# Design review: a minibinder against a Nitrospirota cupin

The target was a Cupin 2 conserved barrel domain-containing protein from Nitrospirota, possibly a single domain of it.

Target sequence: MHIYNVSDLALNNECECVLGSTDLKTHACYLVYGVLKLDEKERLIKAGKGHEEIVCLTSGEVLLKGEKETFNLKQGQAFHIKGDEAYLMDNAGSVDAVYVIAGGHSEAHNHKWEG

Starting binder, 85 residues: QIESEEELKELIKEIAEEFIDIYLKDSGISKKKKKRILKQMIAYVKRQYSADDDDDEEYFSKEEIRERNKDYILDYLKLRKKFQQ

Folding the sequences together gives this model.
């Protein structure tokens, strides 16, 4: 069993850490831990091809600007990103924003492995 | 073959700095904002490798990594330009 200090990893890696296939030795899921600094704007949030994500804000407040909609996300709130959607994320609060992203394969991608 | 996460980061940075200068040279972006965009671009590219089954960098040559980095960096810049207001 390996315990990852994702907050430290994120701080040492442009404020975003991804635990993916190299770390987990599986392609079944991944995790992102990120920090959006107080005055930081326009961080691009997009799932990888064939993937979907759930973004959960654990601290602070952010503004998410997508092609079709713009909305705020506050501490304790989450939203679902489908594989082709992208958002620019601004810190809209008074503290550093902290978020966790859970990612995995979309259902359409998984069905392509029949053989 | 790349041997470490730091080597991957350096290969991403190599191309990212060039493309920021090309794509944003006339935009009047401050040095501070340019540095922020570089950091976000590196993070975006690394995220694509980690999330995409077909882009497992562990098995690619350095030349294949450079080509994929270029594609991801161009994708990032095009997406960012689309939302920039």
């Amino acid at each position: 069993m390996h315990i990852y200090n994702v907050s430290d990893l994120a701080l040492n890696n442009e404020c975003e850490c991804v635990l993916g296939s190299t770390d987990l030795k599986t392609h079944a899921c991944y995790l992102v831990y990120g920090v959006l600094k107080l005055d930081e704007k326009e961080r691009l949030i997009k799932a990888g091809k064939g993937h979907e994500e759930i973004v959960c804000l654990t601290s602070g407040e952010v503004l998410l600007k997508g092609e079709k909609e713009t909305f705020n996300l506050k501490q304790g709130q989450a939203f679902h990103i489908k594989g082709d959607e992208a958002y620019l994320m601004d810190n809209a609060g008074s503290v550093d924003a902290v978020y966790v992203i859970a990612g995995g394969h979309s259902e359409a991608h998984n069905h392509k492995w029949e053989g | 073959q790349i041997e470490s996460e730091e080597e991957l980061k350096e290969l991403i940075k190599e191309i990212a700095e060039e493309f920021i200068d090309i794509y944003l040279k006339d935009s009047g972006i401050s040095k501070k904002k340019k540095k922020r965009i570089l950091k976000q671009m590196i993070a975006y590219v690394k995220r694509q490798y980690s999330a995409d089954d077909d882009d497992d960098e562990e098995y690619f040559s350095k030349e294949e990594i450079r080509e994929r980095n270029k594609d991801y960096i161009l994708d990032y810049l095009k997406l960012r330009k689309k939302f920039q207001q």

The site combined acidic and hydrophobic patches. Binder helix 2 ran past target Glu14, Glu40, Val18 and Tyr30, and the following loop reached target His105. Helix 3 lay against target Glu42 and Leu44, with binder Phe83 resting on target Gly66, Glu67, Ala86 and Leu88.

All structures and changes in binding described here were computed, not measured. Substitutions always refer to the binder, and each trial was built on the baseline, the best design up to that point.

## 1. Lys9Pro + Arg80Met

Predicted binding, given Lys9Pro + Arg80Met, stayed about level. Binder position 9 lost its salt bridge to target Glu14. Binder Met80 gave up arginine's salt bridge and hydrogen bond to target Glu42, but still touched it and reached target Leu88, perhaps in compensation. The starting design remained the baseline.

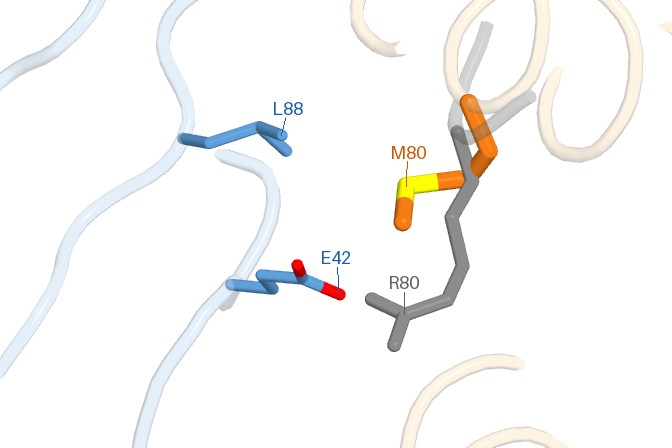
Arg80Met beside target Glu42 and Leu88, with the old side chain gray, the new one orange and target residues blue. Throughout, dashed lines are the polar contacts of just the one model drawn; only those that persist from model to model count as bonds in the text.

## 2. Lys33Arg + Arg47Ala + Asp52Asn

Lys33Arg + Arg47Ala + Asp52Asn hurt predicted binding and was dropped. The variant could not be placed reliably on the target. Binder Arg47 had lain against target Val18 and paired with target Glu53, while the other two residues only grazed the surface, so shortening it was the likeliest cause.

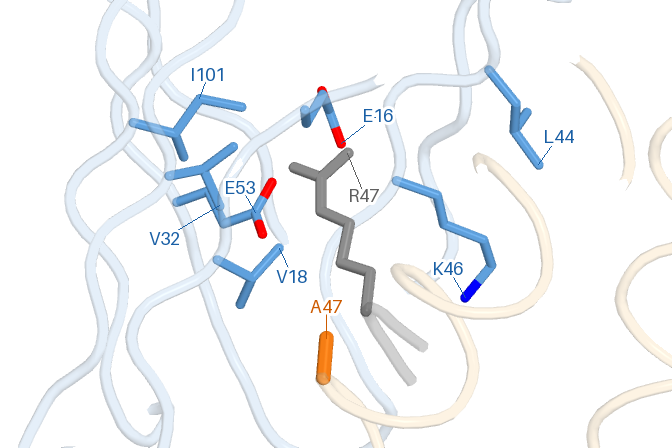
Arg47Ala among target Val18, Val32 and Glu53.

## 3. Arg47Asp + Ala51Val + Asp53Asn

Arg47Asp + Ala51Val + Asp53Asn left the modelled interaction about as strong, and the baseline stood. Binder Asp47 lost the bridge to target Glu53 and sat near the like-charged target Glu16. However, binder Val51 covered target Val18 and Tyr30, and binder Asn53 traded target His105 for hydrogen bonds to target Ser21, Thr22 and His27. These contacts, with new salt bridges to target Glu42, may have offset the loss.

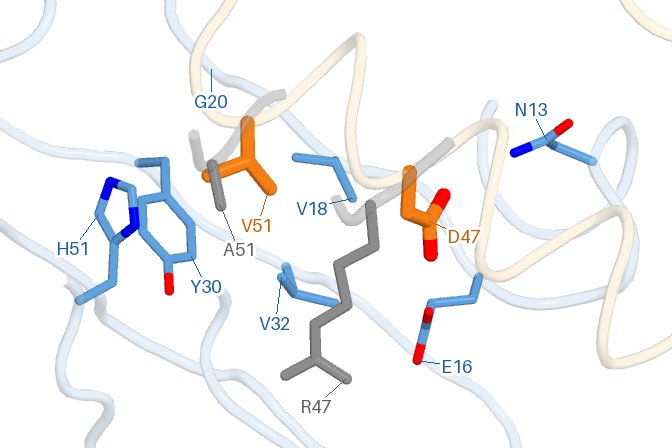
Arg47Asp + Ala51Val near target Glu16, Val18 and Tyr30.

## 4. Lys9Ser + Arg47Asp + Ala51Gln

Lys9Ser + Arg47Asp + Ala51Gln weakened predicted binding and was set aside. No dependable arrangement emerged. Since binder Asp47 had been tolerated in trial 3, its companions probably mattered: polar glutamine may have suited target Tyr30 less than valine did, and serine could not form a salt bridge with target Glu14.

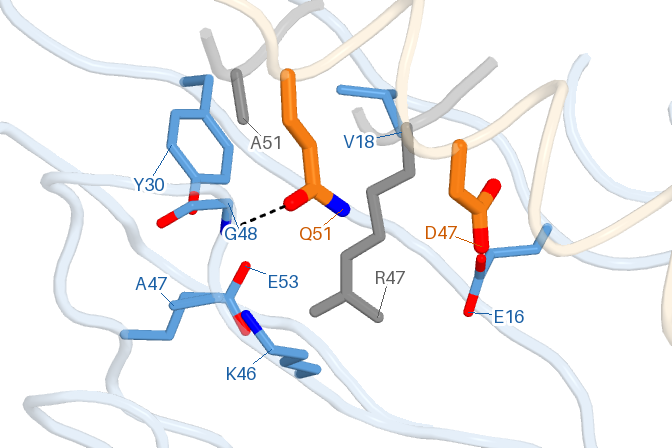
Arg47Asp + Ala51Gln near target Glu16, Tyr30 and Glu53.

## 5. Ala43Ser + Lys46Met

With Ala43Ser + Lys46Met, computed binding held roughly steady, so neither was kept. Binder Ser43 gained a hydrogen bond to target Glu16, while binder position 46 lost one to target Asn13, possibly an even trade. The bridge from binder Lys9 to target Glu14 also disappeared.

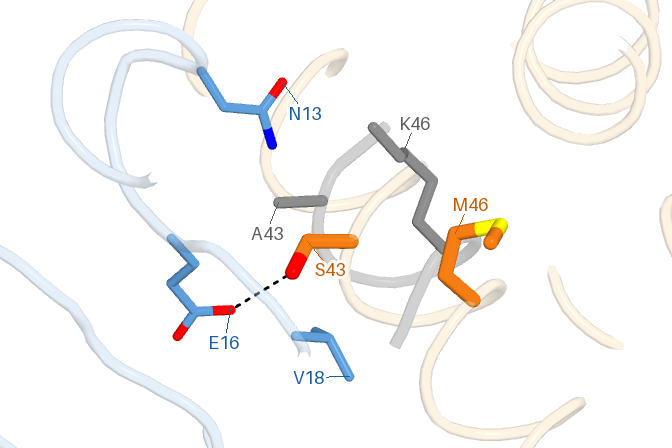
Ala43Ser + Lys46Met beside target Asn13, Glu16 and Val18.

## 6. Arg47Gln + Leu79Met

Arg47Gln + Leu79Met hurt modelled binding and was discarded. There was no trustworthy structure to inspect. Neutral glutamine could not preserve the salt bridge to target Glu53, and methionine may have disturbed packing against target Leu44 and Lys46, but the effects could not be separated.

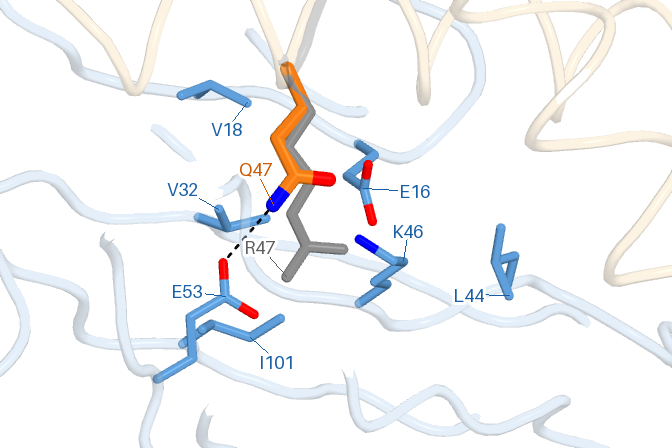
Arg47Gln among target Val18, Leu44 and Glu53.

## 7. Ala51Ser + Asp52Glu + Asp53Gln

Ala51Ser + Asp52Glu + Asp53Gln left predicted affinity essentially alone and was not adopted. Binder Ser51, still small, kept its contact with target Tyr30 and its backbone hydrogen bond to target His51. Binder Glu52 stayed peripheral. Binder Gln53 let go of target His105, suggesting that this contact was dispensable.

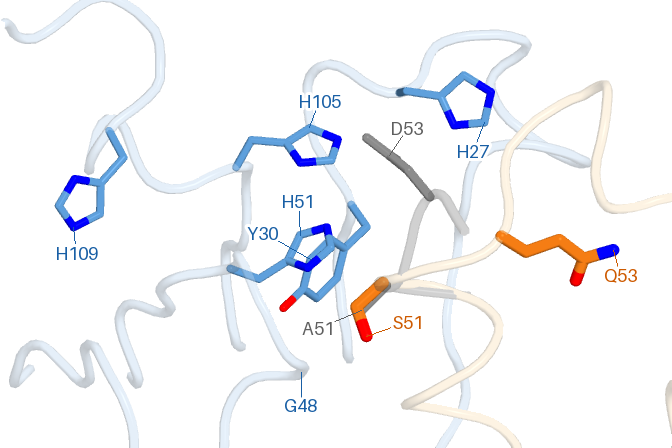
Ala51Ser + Asp53Gln near target Tyr30, His51 and His105.

## 8. Leu79Ile + Phe83Trp

Leu79Ile + Phe83Trp had no clear effect on computed binding, leaving the baseline in place. Binder Ile79 touched target Lys46 but no longer target Leu44. Binder Trp83 covered the same four residues as phenylalanine, so the larger ring found no new partner.

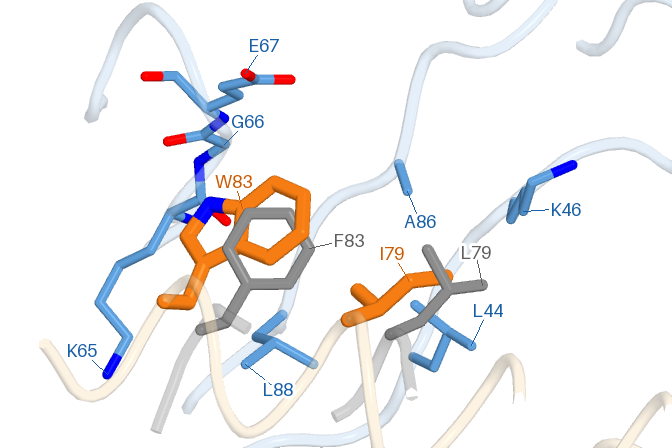
Leu79Ile + Phe83Trp near target Leu44, Lys46, Ala86 and Leu88.

## 9. Lys33Arg + Leu79Phe

Expected binding, given Lys33Arg + Leu79Phe, stayed about level, and neither was retained. Binder Arg33 formed a salt bridge with target Glu42, and binder Phe79 added target Ala86 to leucine's partners. The contacts did not explain why these additions brought no benefit.

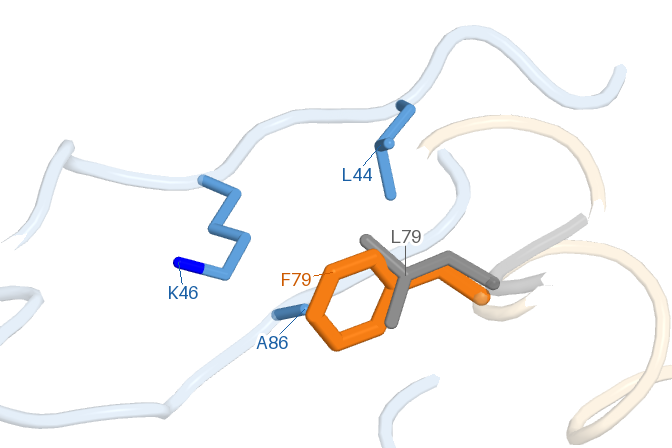
Leu79Phe beside target Leu44, Lys46 and Ala86.

## 10. Arg36Ile + Lys46Ala + Arg47Lys

Arg36Ile + Lys46Ala + Arg47Lys did not appreciably change predicted binding, so the baseline held. Binder Ile36 and Ala46 made no lasting contact, and the hydrogen bond to target Asn13 was lost. Binder Lys47 preserved the bridge to target Glu53 and bonded to the backbone of target Lys46, suggesting that another long, positive side chain could serve there.

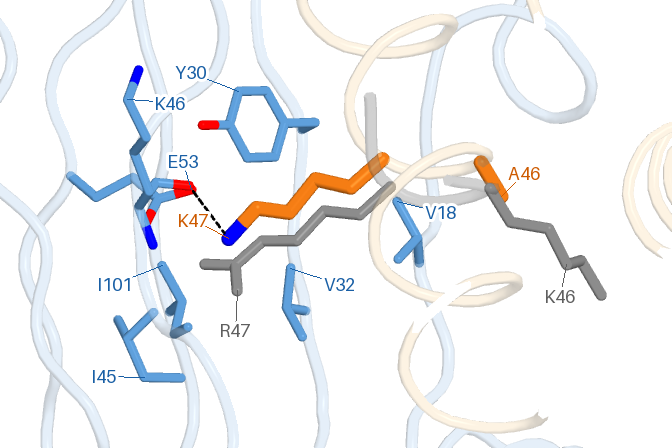
Lys46Ala + Arg47Lys near target Tyr30, Lys46 and Glu53.

## 11. Lys9Asn + Arg36Ala + Lys46Arg

Lys9Asn + Arg36Ala + Lys46Arg left modelled affinity much as it was and went no further. Binder Asn9 lost the bridge to target Glu14, while binder Ala36 and Arg46 had no stable partners. The polar contacts removed apparently contributed little.

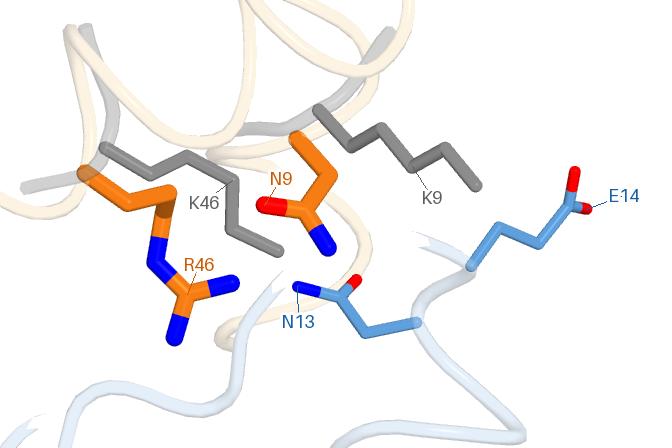
Lys9Asn + Lys46Arg near target Asn13 and Glu14.

## 12. Arg47Glu + Phe83Lys

Arg47Glu + Phe83Lys weakened predicted binding and was rejected. The binder's placement became uncertain. Glutamate would have put negative charge near target Glu16 and Glu53, and lysine would have replaced a ring against the nonpolar target Ala86 and Leu88. Either could have been responsible.

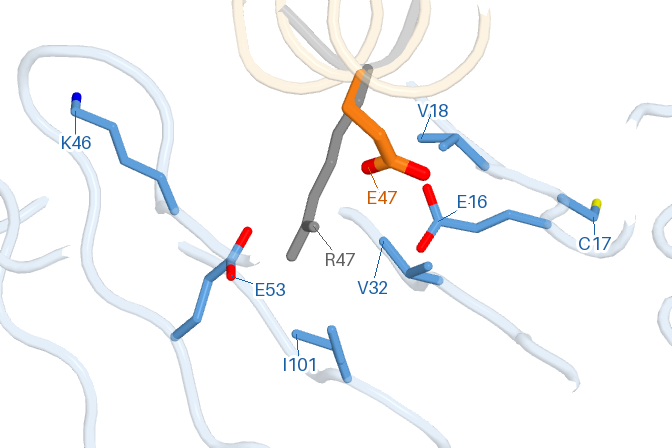
Arg47Glu laid onto the baseline's pose, near target Glu16, Val18 and Glu53.

## 13. Gln40Asp + Ala43Arg

Predicted binding, given Gln40Asp + Ala43Arg, rose sharply, and this variant became the baseline. Binder Gln40 had hydrogen-bonded to target Glu40 and Lys41; aspartate instead lay against target Arg43 and bonded to the backbone of target Leu44.

Binder Ala43 had only brushed target Glu16. Arginine packed against target Glu14, Glu16 and Arg43, bonded to the backbone of target Glu14 and formed a salt bridge with target Glu40. Its reach and charge plausibly suited this acidic cluster, while binder Asp40 may have eased repulsion between the two arginines. Neither substitution was tested alone.

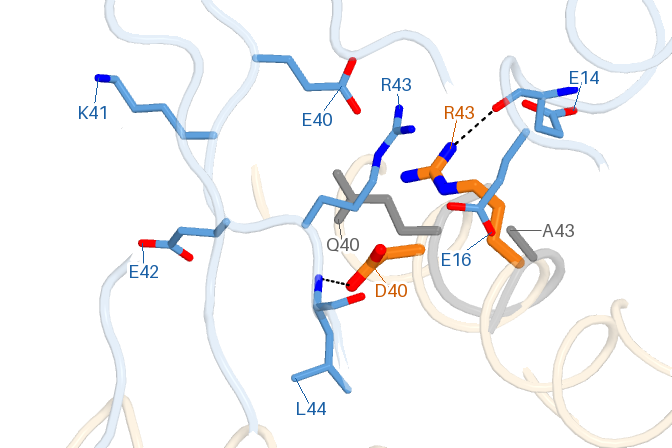
Gln40Asp + Ala43Arg among target Glu14, Glu16, Glu40, Arg43 and Leu44.

## 14. Arg43Lys + Lys82Leu

Arg43Lys + Lys82Leu badly hurt computed binding, and the trial 13 baseline stayed. Although still positive, binder Lys43 lost the bridge to target Glu40 and the backbone bond to target Glu14, yet remained near target Arg43. This suggested a need for arginine's broad, hydrogen-bonding guanidinium group. Binder Leu82 also lost a bridge to target Glu67, however, and may have shared the blame.

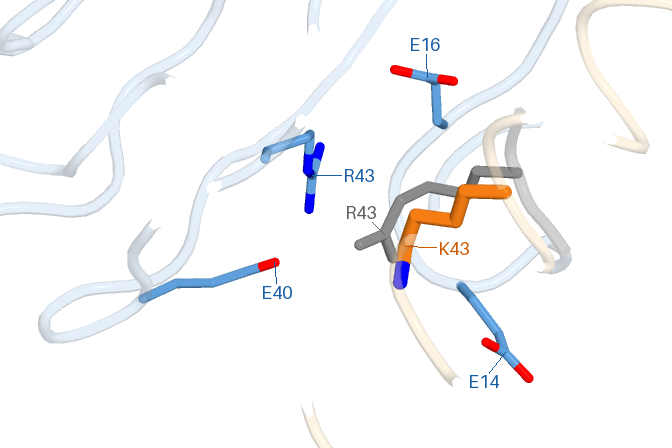
Arg43Lys among target Glu14, Glu16, Glu40 and Arg43.

## 15. Lys39Arg + Ser50Ala

Lys39Arg + Ser50Ala strengthened the predicted interaction, and both were carried forward. Binder Arg39 settled against target Glu14, which lysine had only skimmed in the baseline. Binder Ala50 kept serine's contact with target Val18, perhaps matching that nonpolar surface better. Binder Arg47 lost its bridge to target Glu53, so that pairing appeared inessential.

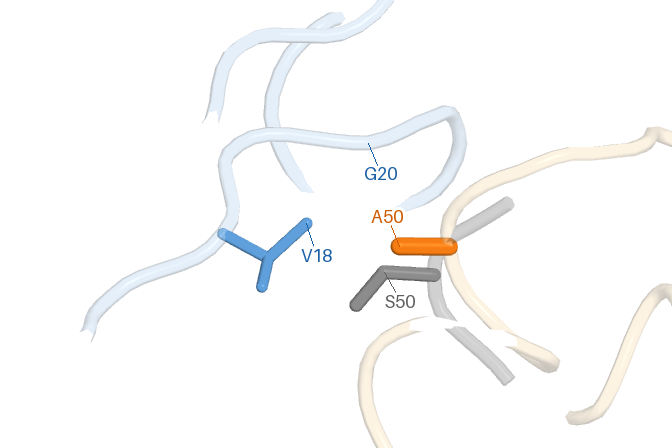
Ser50Ala beside target Val18 and Gly20.

## 16. Lys46Arg + Asp55Phe + Phe83Leu

Lys46Arg + Asp55Phe + Phe83Leu improved predicted binding and entered the baseline. Binder Arg46 kept the hydrogen bond to target Asn13, binder Leu83 kept all of phenylalanine's partners, and binder position 55 had no consistent contact before or after. Elsewhere, binder Lys9 and Gln84 gained hydrogen bonds to target Asn13 and Glu42, respectively, and binder Ala50 shifted from target Val18 to Tyr30. The substituted residues' own contacts did not explain the gain.

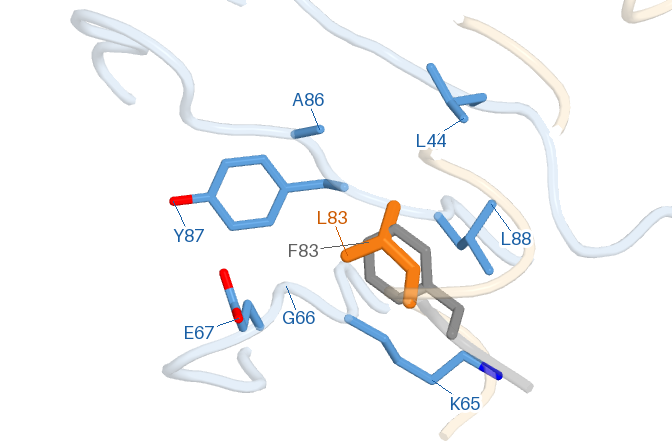
Phe83Leu against target Gly66, Glu67, Ala86, Tyr87 and Leu88.

## The resulting design

The trial 16 design was the best overall, with a confidently modelled interface and far better predicted binding than the start. It carried Lys39Arg + Gln40Asp + Ala43Arg + Lys46Arg + Ser50Ala + Asp55Phe + Phe83Leu.

Final sequence: QIESEEELKELIKEIAEEFIDIYLKDSGISKKKKKRILRDMIRYVRRQYAADDDFDEEYFSKEEIRERNKDYILDYLKLRKKLQQ

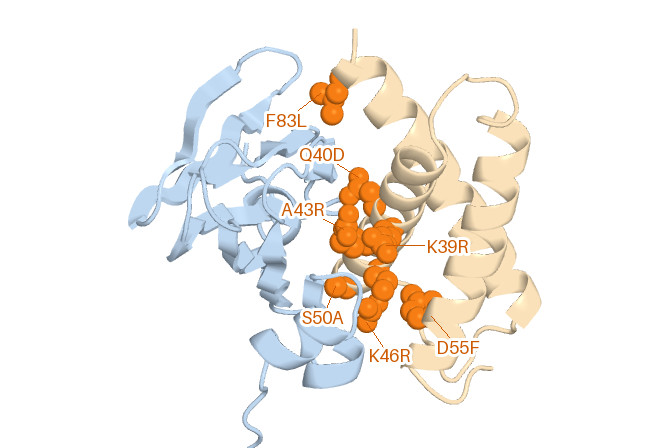
The final complex, with the target pale blue, the binder pale orange and side chains that differ from the start as orange spheres.

## What the predictions favored

The predictions chiefly favored binder Asp40 and Arg43 together, the aspartate meeting target Arg43 and Leu44 and the arginine reaching target Glu14, Glu16 and Glu40. Binder Arg39 beside target Glu14 helped in combination with Ala50, which ended up alongside binder Ala51 against target Tyr30. Binder position 47 was safest long and positive; its arginine finally paired with target Glu16.

Hydrophobic side chains carried much of the remainder: binder Tyr44, Tyr76 and Leu79 on target Leu44, and binder Leu83 on target Ala86, Tyr87 and Leu88. Extra bulk at binder positions 79 and 83 showed no predicted advantage.

The predictions argued against Arg43Lys + Lys82Leu most strongly, and against neutral or acidic residues at binder position 47, which were tolerated in only one combination. Glutamine at binder position 51 and lysine at 83 were also suspect, though each was tried only alongside an acidic residue at 47.